Minibinder variants against the Edwardsiella inhibitor of vertebrate lysozyme

Target, the inhibitor of vertebrate lysozyme from Edwardsiella: MVKIICGACFSLMMLYGVPAQADEAMAPSLAQVMAQTDYQSVWRQTVQGEQGLPAWVRSGQGTSAPPQTLSWQGKDYLVGSVCQPHNCGNQQLFVVFSADRRHAWGLRVMLPDSEAAMLHPSRYARFQWLGKPDKTIQALLMHQVEGQPDWQ

Starting binder: NLYRELRRELQNSPYISFMGLRMLRFIMNNAGPEQEQEIEELIQIMQQRMDQMTPMQQQEFRDQVEDYREEVRRRRQ

The two are predicted to dock like this:
Amino acid sequence: MVKIICGACFSLMMLYGVPAQADEAMAPSLAQVMAQTDYQSVWRQTVQGEQGLPAWVRSGQGTSAPPQTLSWQGKDYLVGSVCQPHNCGNQQLFVVFSADRRHAWGLRVMLPDSEAAMLHPSRYARFQWLGKPDKTIQALLMHQVEGQPDWQ
Amino acid sequence: NLYRELRRELQNSPYISFMGLRMLRFIMNNAGPEQEQEIEELIQIMQQRMDQMTPMQQQEFRDQVEDYREEVRRRRQ
């Protein structure tokens, strides 16, 4: 429980003053979002036909934080990432959903388990695009990847 | 030597990064029994700094430590 210790006031504090309550669970992680029926269905459709994907990629179930709404080139998207539990530095999945939840796209970022790739991820990363994103969505996904502090 | 580089980075900065977590994982995966004490010292330093990590980094750190300690237990049996 980390909570939210603001007591009683929780109702008062976040927003201080009297905020909307959301509670400690109000910001579900991307993995939790992807387990919801609508998101799960569109992601399954997106990866349908891809062979050999690891189960955590196919389901979107991994280590994650809450996703963010992002305005990109005039449109809103829900954007976030999950990574392979116990191996998050080497195996990442970036995911984008359209605002109407009818489309999803992804980018797997895969690093070899070597000292060189650990020190210079941008030089050794391999990418796998999911959902056949167009150039606009590819640029959004690469922006997320390249924004990581240790990418270079 | 990555152990020395990670230790130096931790001594020079309170901030923990995914680079540091990647170094720790690589060190753990390539270590033998003779490095166990040094690795536990790194773990203790990083554990004292968990509040400087993001939630994703904290979970990854816990996962890495769990994997390492289970590997050490397997070696001793």

All structures and outcomes here were computational predictions, with no experimental check.

1. Carrying D63->H, the binder probably bound no differently from the starting design. In helix 4, D63 had rested against the target's H86, and histidine kept that contact while also reaching the target's P85. The extra contact brought no evident benefit, so D63 stayed.

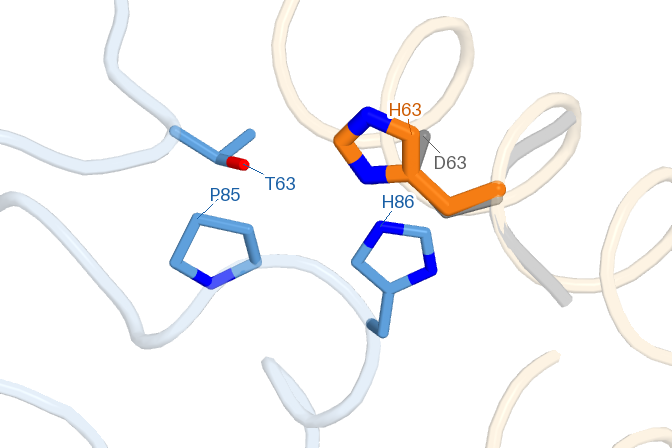
D63->H with target residues T63, P85 and H86, showing the old side chain in gray, the new one in orange and the target's residues in blue. Dashes in these pictures mark polar contacts in a single prediction; the text counts only contacts that most of the models share.

2. In silico, F26->R with D63->E sharply lowered affinity relative to the starting design. F26 in helix 2 had covered the target's S114, E115 and M118, while D63 touched its H86. The variant could not be placed reliably on the target. Losing the aromatic packing was a plausible cause, though neither edit was tried alone.

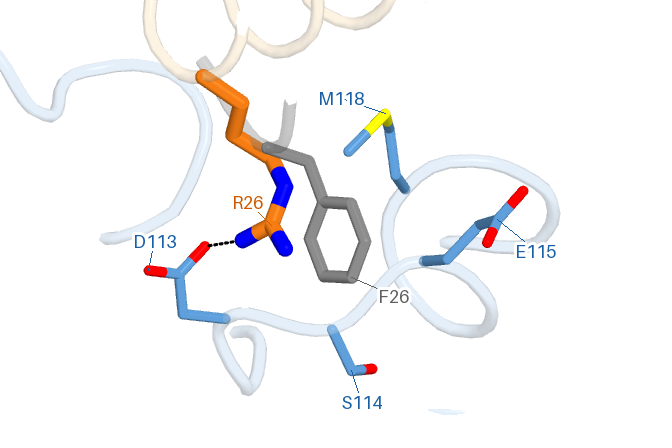
F26->R beside target residues D113, S114, E115 and M118.

3. Our calculations indicated that R22->I strongly disfavored complex formation, leaving the start as the best design so far. R22 in helix 2 had lain against the target's G89, and isoleucine gave no dependable binding geometry. That modest contact hardly explained so large a loss, but the site may have been unsuited to a branched, nonpolar side chain.

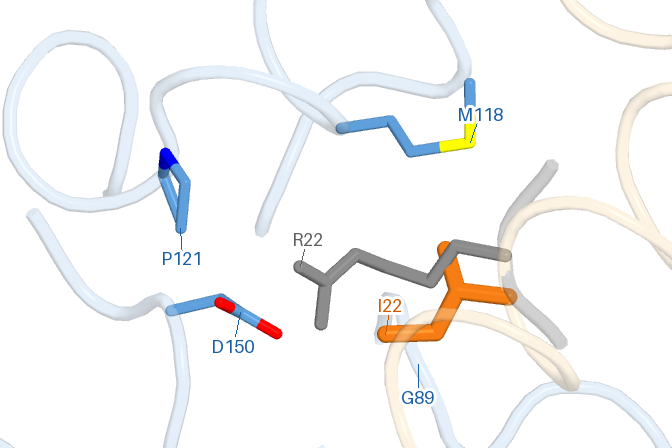
R22->I among target residues G89, M118, P121 and D150.

4. With M19->Q, the binder was probably about as strong as the starting design. M19 in helix 2 had touched the target's D150 and hydrogen-bonded to it through the binder's backbone. Glutamine still touched D150 but bonded to the backbone of the target's M118 instead, apparently an even trade. The edit was not kept.

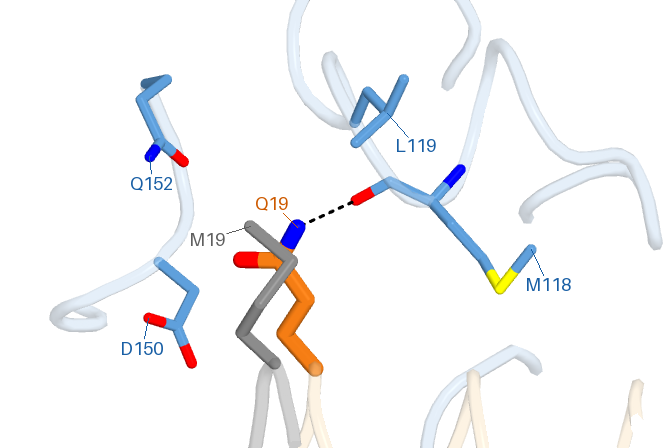
M19->Q near target residues M118, L119, D150 and Q152.

5. Y15->V with Q64->L greatly raised computed affinity, and both edits were carried forward. Neither residue at loop position 15 touched the target steadily. Nor had Q64 in helix 4, but leucine settled against the target's H86. The binder's F18 also gained contact with target G89, while its F26 lost target E115. Nonpolar packing on the histidine ring may have helped, but the edits were not separated.

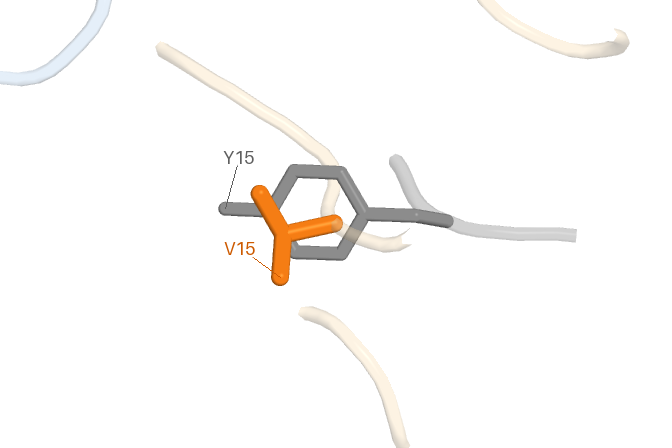
Y15->V, with no target residue near enough to be drawn.

6. The calculations indicated that S17->N disfavored complex formation compared with the best design so far. This loop serine had hydrogen-bonded to the target's D150, whereas asparagine merely touched it. The short hydroxyl side chain probably met the carboxylate at a better distance, and S17 stayed.

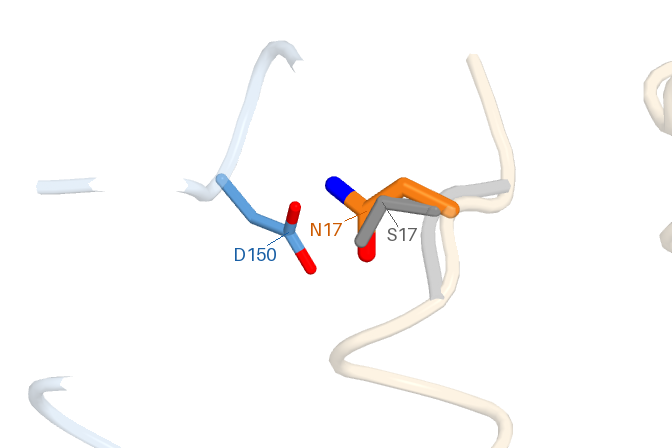
S17->N next to target residue D150.

7. Carrying M19->R, the binder was probably stronger than the best design so far, which it replaced. In this background, methionine had only leaned on the target's D150. Arginine kept that contact and added hydrogen bonding to D150, both from its own backbone and to the target's. Those bonds, and a positive charge near an acidic residue, could explain the gain.

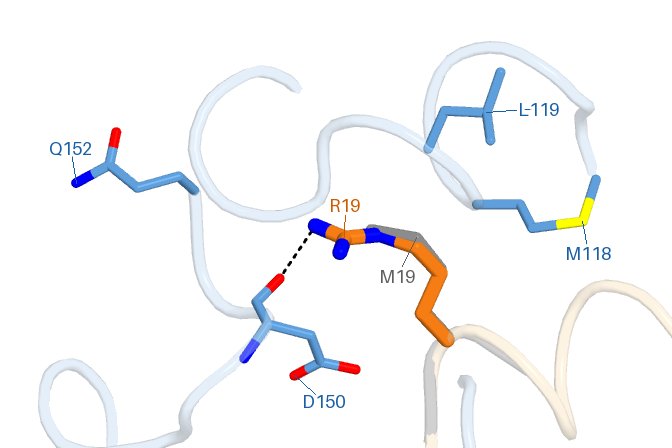
M19->R near target residues M118, L119, D150 and Q152.

8. In silico, M23->L, R25->Y and D63->S together cut affinity severely, and no trustworthy bound arrangement emerged. M23 had touched the target's M118, and D63 its H86. R25 in helix 2 had hydrogen-bonded to the target's N87 and H86 backbone and formed a salt bridge with its D113. Tyrosine could not supply that charge, making it a suspect, though an unproven one. None of the edits was kept.

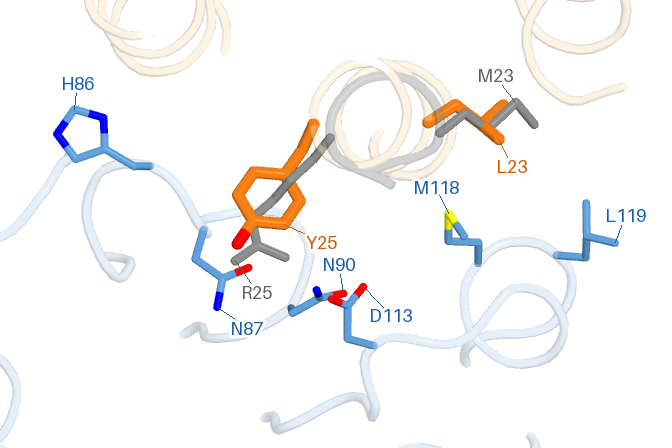
R25->Y and M23->L with target residues including H86, N87, D113 and M118.

9. By our calculations, R19->K with E60->R strongly disfavored complex formation, and both were dropped. E60 in helix 4 had hydrogen-bonded to the target's backbone at H86, N87 and C88, but arginine only touched C88. A carboxylate can accept bonds from backbone NH groups and arginine cannot, which likely mattered. However, K19 also lost the bond to the target's D150 backbone, so the blame could not be assigned cleanly.

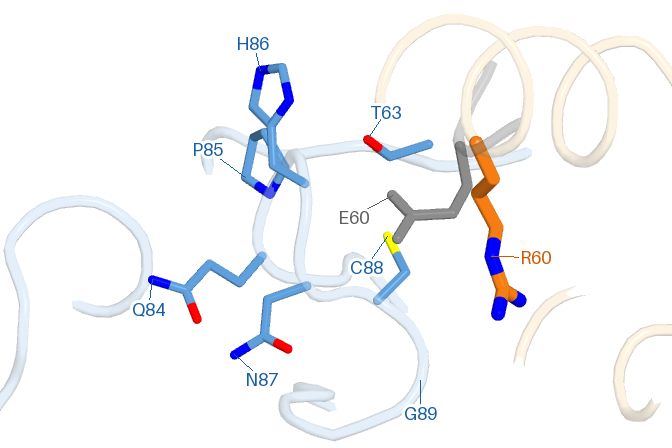
E60->R beside target T63 and the target loop from Q84 to G89.

10. With E5->D, R19->V and M23->R, the binder was probably much weaker than the best design so far. Position 5 in helix 1 lost a glancing contact with the target's L119. V19 touched the target's D150 without hydrogen bonding, and R23 still met its M118. The missing bonds, or a charge pressed against nonpolar methionine, could each have contributed.

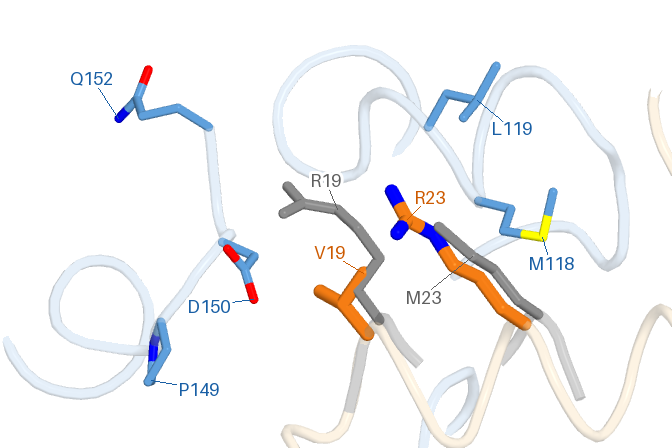
R19->V and M23->R with target residues including M118, L119 and D150.

11. M23->L with D67->W lowered modelled affinity by a wide margin, and neither was kept. Leucine still met the target's M118. In helix 4, tryptophan stayed against the target's H86 but lacked aspartate's hydrogen bond to it. Elsewhere, the binder's E5 came close to the like-charged target E115, and its L2 lost target M118. Either the missing bond or a wider shift in fit might have been responsible.

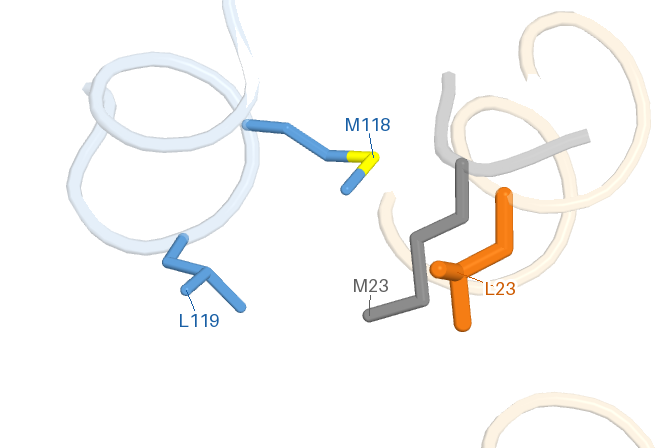
M23->L next to target residues M118 and L119.

12. Our calculations indicated that R22->V disfavored complex formation, so arginine stayed. By now, R22 had a salt bridge to the target's D150, hydrogen bonds to its G89 and M118 backbones, and contact with its L111. Valine sat against the target's G89, N90 and M118 with no polar bonds. As with isoleucine, a branched hydrocarbon seemed a poor match for this site.

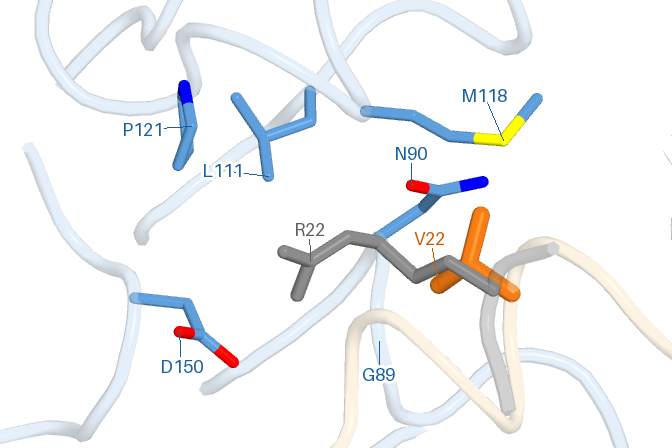
R22->V among target residues G89, N90, L111, M118, P121 and D150.

13. Carrying E70->R, the binder was probably no stronger or weaker than the best design so far, which was retained. Neither side chain at this helix 4 position made lasting contact with the target, suggesting that positive charge away from the interface offered little.

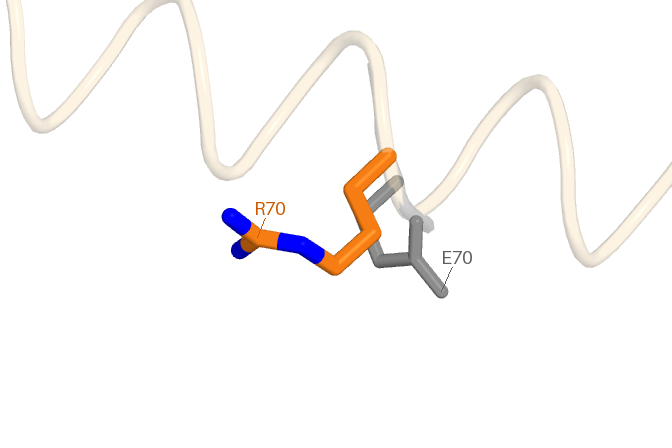
E70->R, with no target residue close enough to show.

14. In silico, R22->N left affinity about unchanged and was not adopted. Asparagine gave up arginine's salt bridge and backbone bonds, but stayed against the target's G89 and M118 and hydrogen-bonded to its N90. Set beside isoleucine and valine, this suggested that position 22 needed hydrogen bonding, or freedom from branching near the backbone, more than it needed charge.

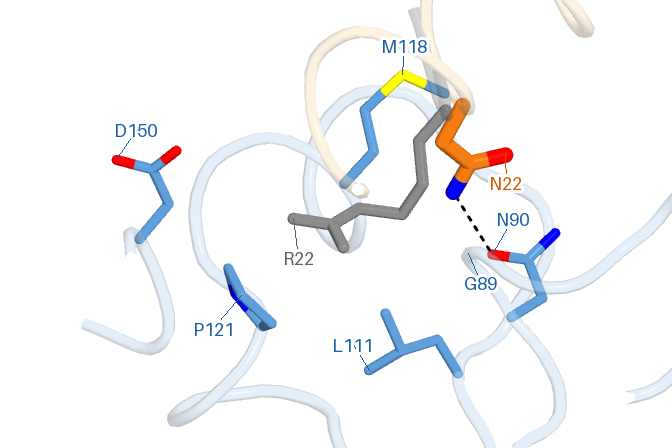
R22->N among target residues G89, N90, L111, M118, P121 and D150.

15. The calculations indicated that E9->R, R19->M and N30->R together favored complex formation, and all were carried forward. E9 in helix 1 and N30 in helix 2 had made no steady target contact. Now R9 formed a salt bridge with the target's D150, and R30 engaged its D113 through a salt bridge and a backbone hydrogen bond. M19 lost arginine's hydrogen bonds but nestled against the target's L111, P121, D150 and W151. R9 may have taken over as the partner of D150, freeing position 19 for nonpolar packing. That would reconcile this result with trial 7, although no variant isolated the effect.

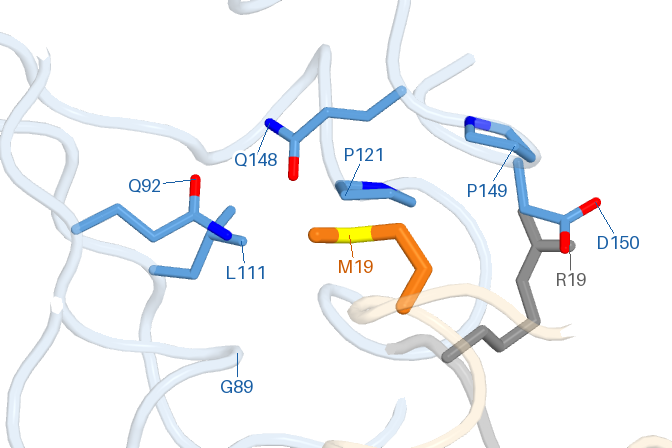
R19->M with target residues including L111, P121, P149 and D150.

16. With F26->W, the binder probably matched the best design so far in strength, and phenylalanine stayed. F26 had spanned the target's D113, S114, E115 and M118. Tryptophan held only D113 and M118, while the binder's F18 picked up target G89. Either aromatic ring seemed adequate here.

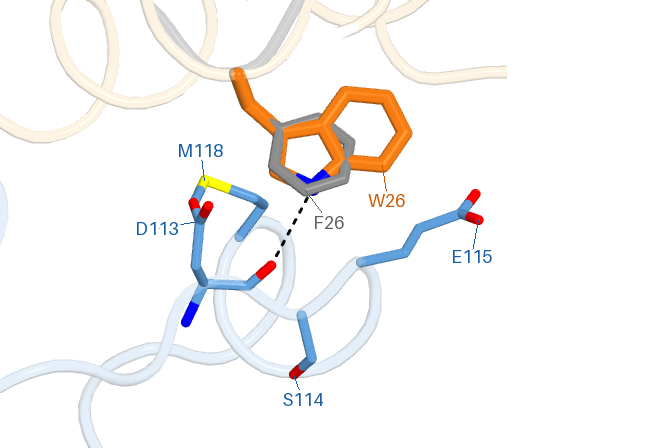
F26->W beside target residues D113, S114, E115 and M118.

17. F18->G, M19->H and M56->E together steeply reduced predicted affinity and were discarded. Glycine removed the contact between helix 2 and the target's C88 that F18 had made, and may have loosened the helix. H19 retained only target D150. In helix 4, E56 kept the target's T63 and S64 but lost its A65 and S81. Each edit gave up packing, so any of them could have contributed.

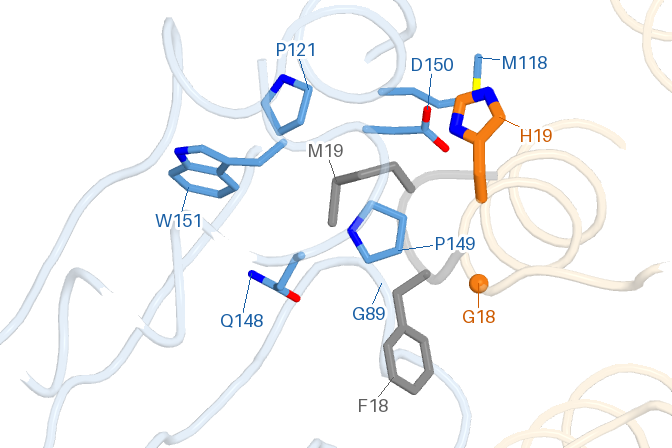
M19->H and F18->G with target residues including G89, P121, D150 and W151.

The best design overall came from trial 15 and was predicted to bind far better than the start. It carried E9->R, Y15->V, N30->R and Q64->L, with position 19 back at methionine.

Final binder: NLYRELRRRLQNSPVISFMGLRMLRFIMNRAGPEQEQEIEELIQIMQQRMDQMTPMQQQEFRDLVEDYREEVRRRRQ

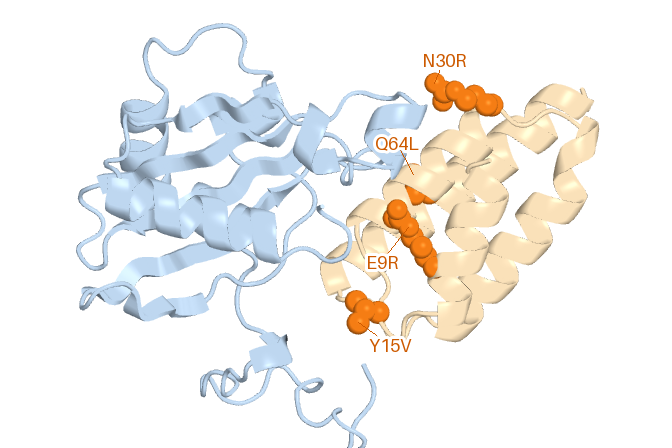
The whole final complex, with the target pale blue, the binder pale orange and side chains that differ from the start as orange spheres.

The predictions favored a binder that met the target's D113 and D150 with positive charges and hydrogen bond donors: R25 and R30 for the former, R9 and a short S17 for the latter. Binder position 19 did well as arginine, or as methionine alongside R9 and R30. Around the target's M118, they favored an aromatic ring at binder position 26 and arginine or asparagine at 22, with M23 retained. The target's H86 to C88 loop was held by the binder's acidic E60 and D67 and nonpolar L64 and F18, while M56 covered the target's T63 to A65.

The clearest things to avoid, on these predictions, were isoleucine or valine at binder position 22 and asparagine at 17. Reversing the charge of E60, putting arginine at 26, or replacing F18, M23, R25, M56 or D67 also accompanied large computed losses, but those edits were tried only in combinations, so their individual costs remained uncertain.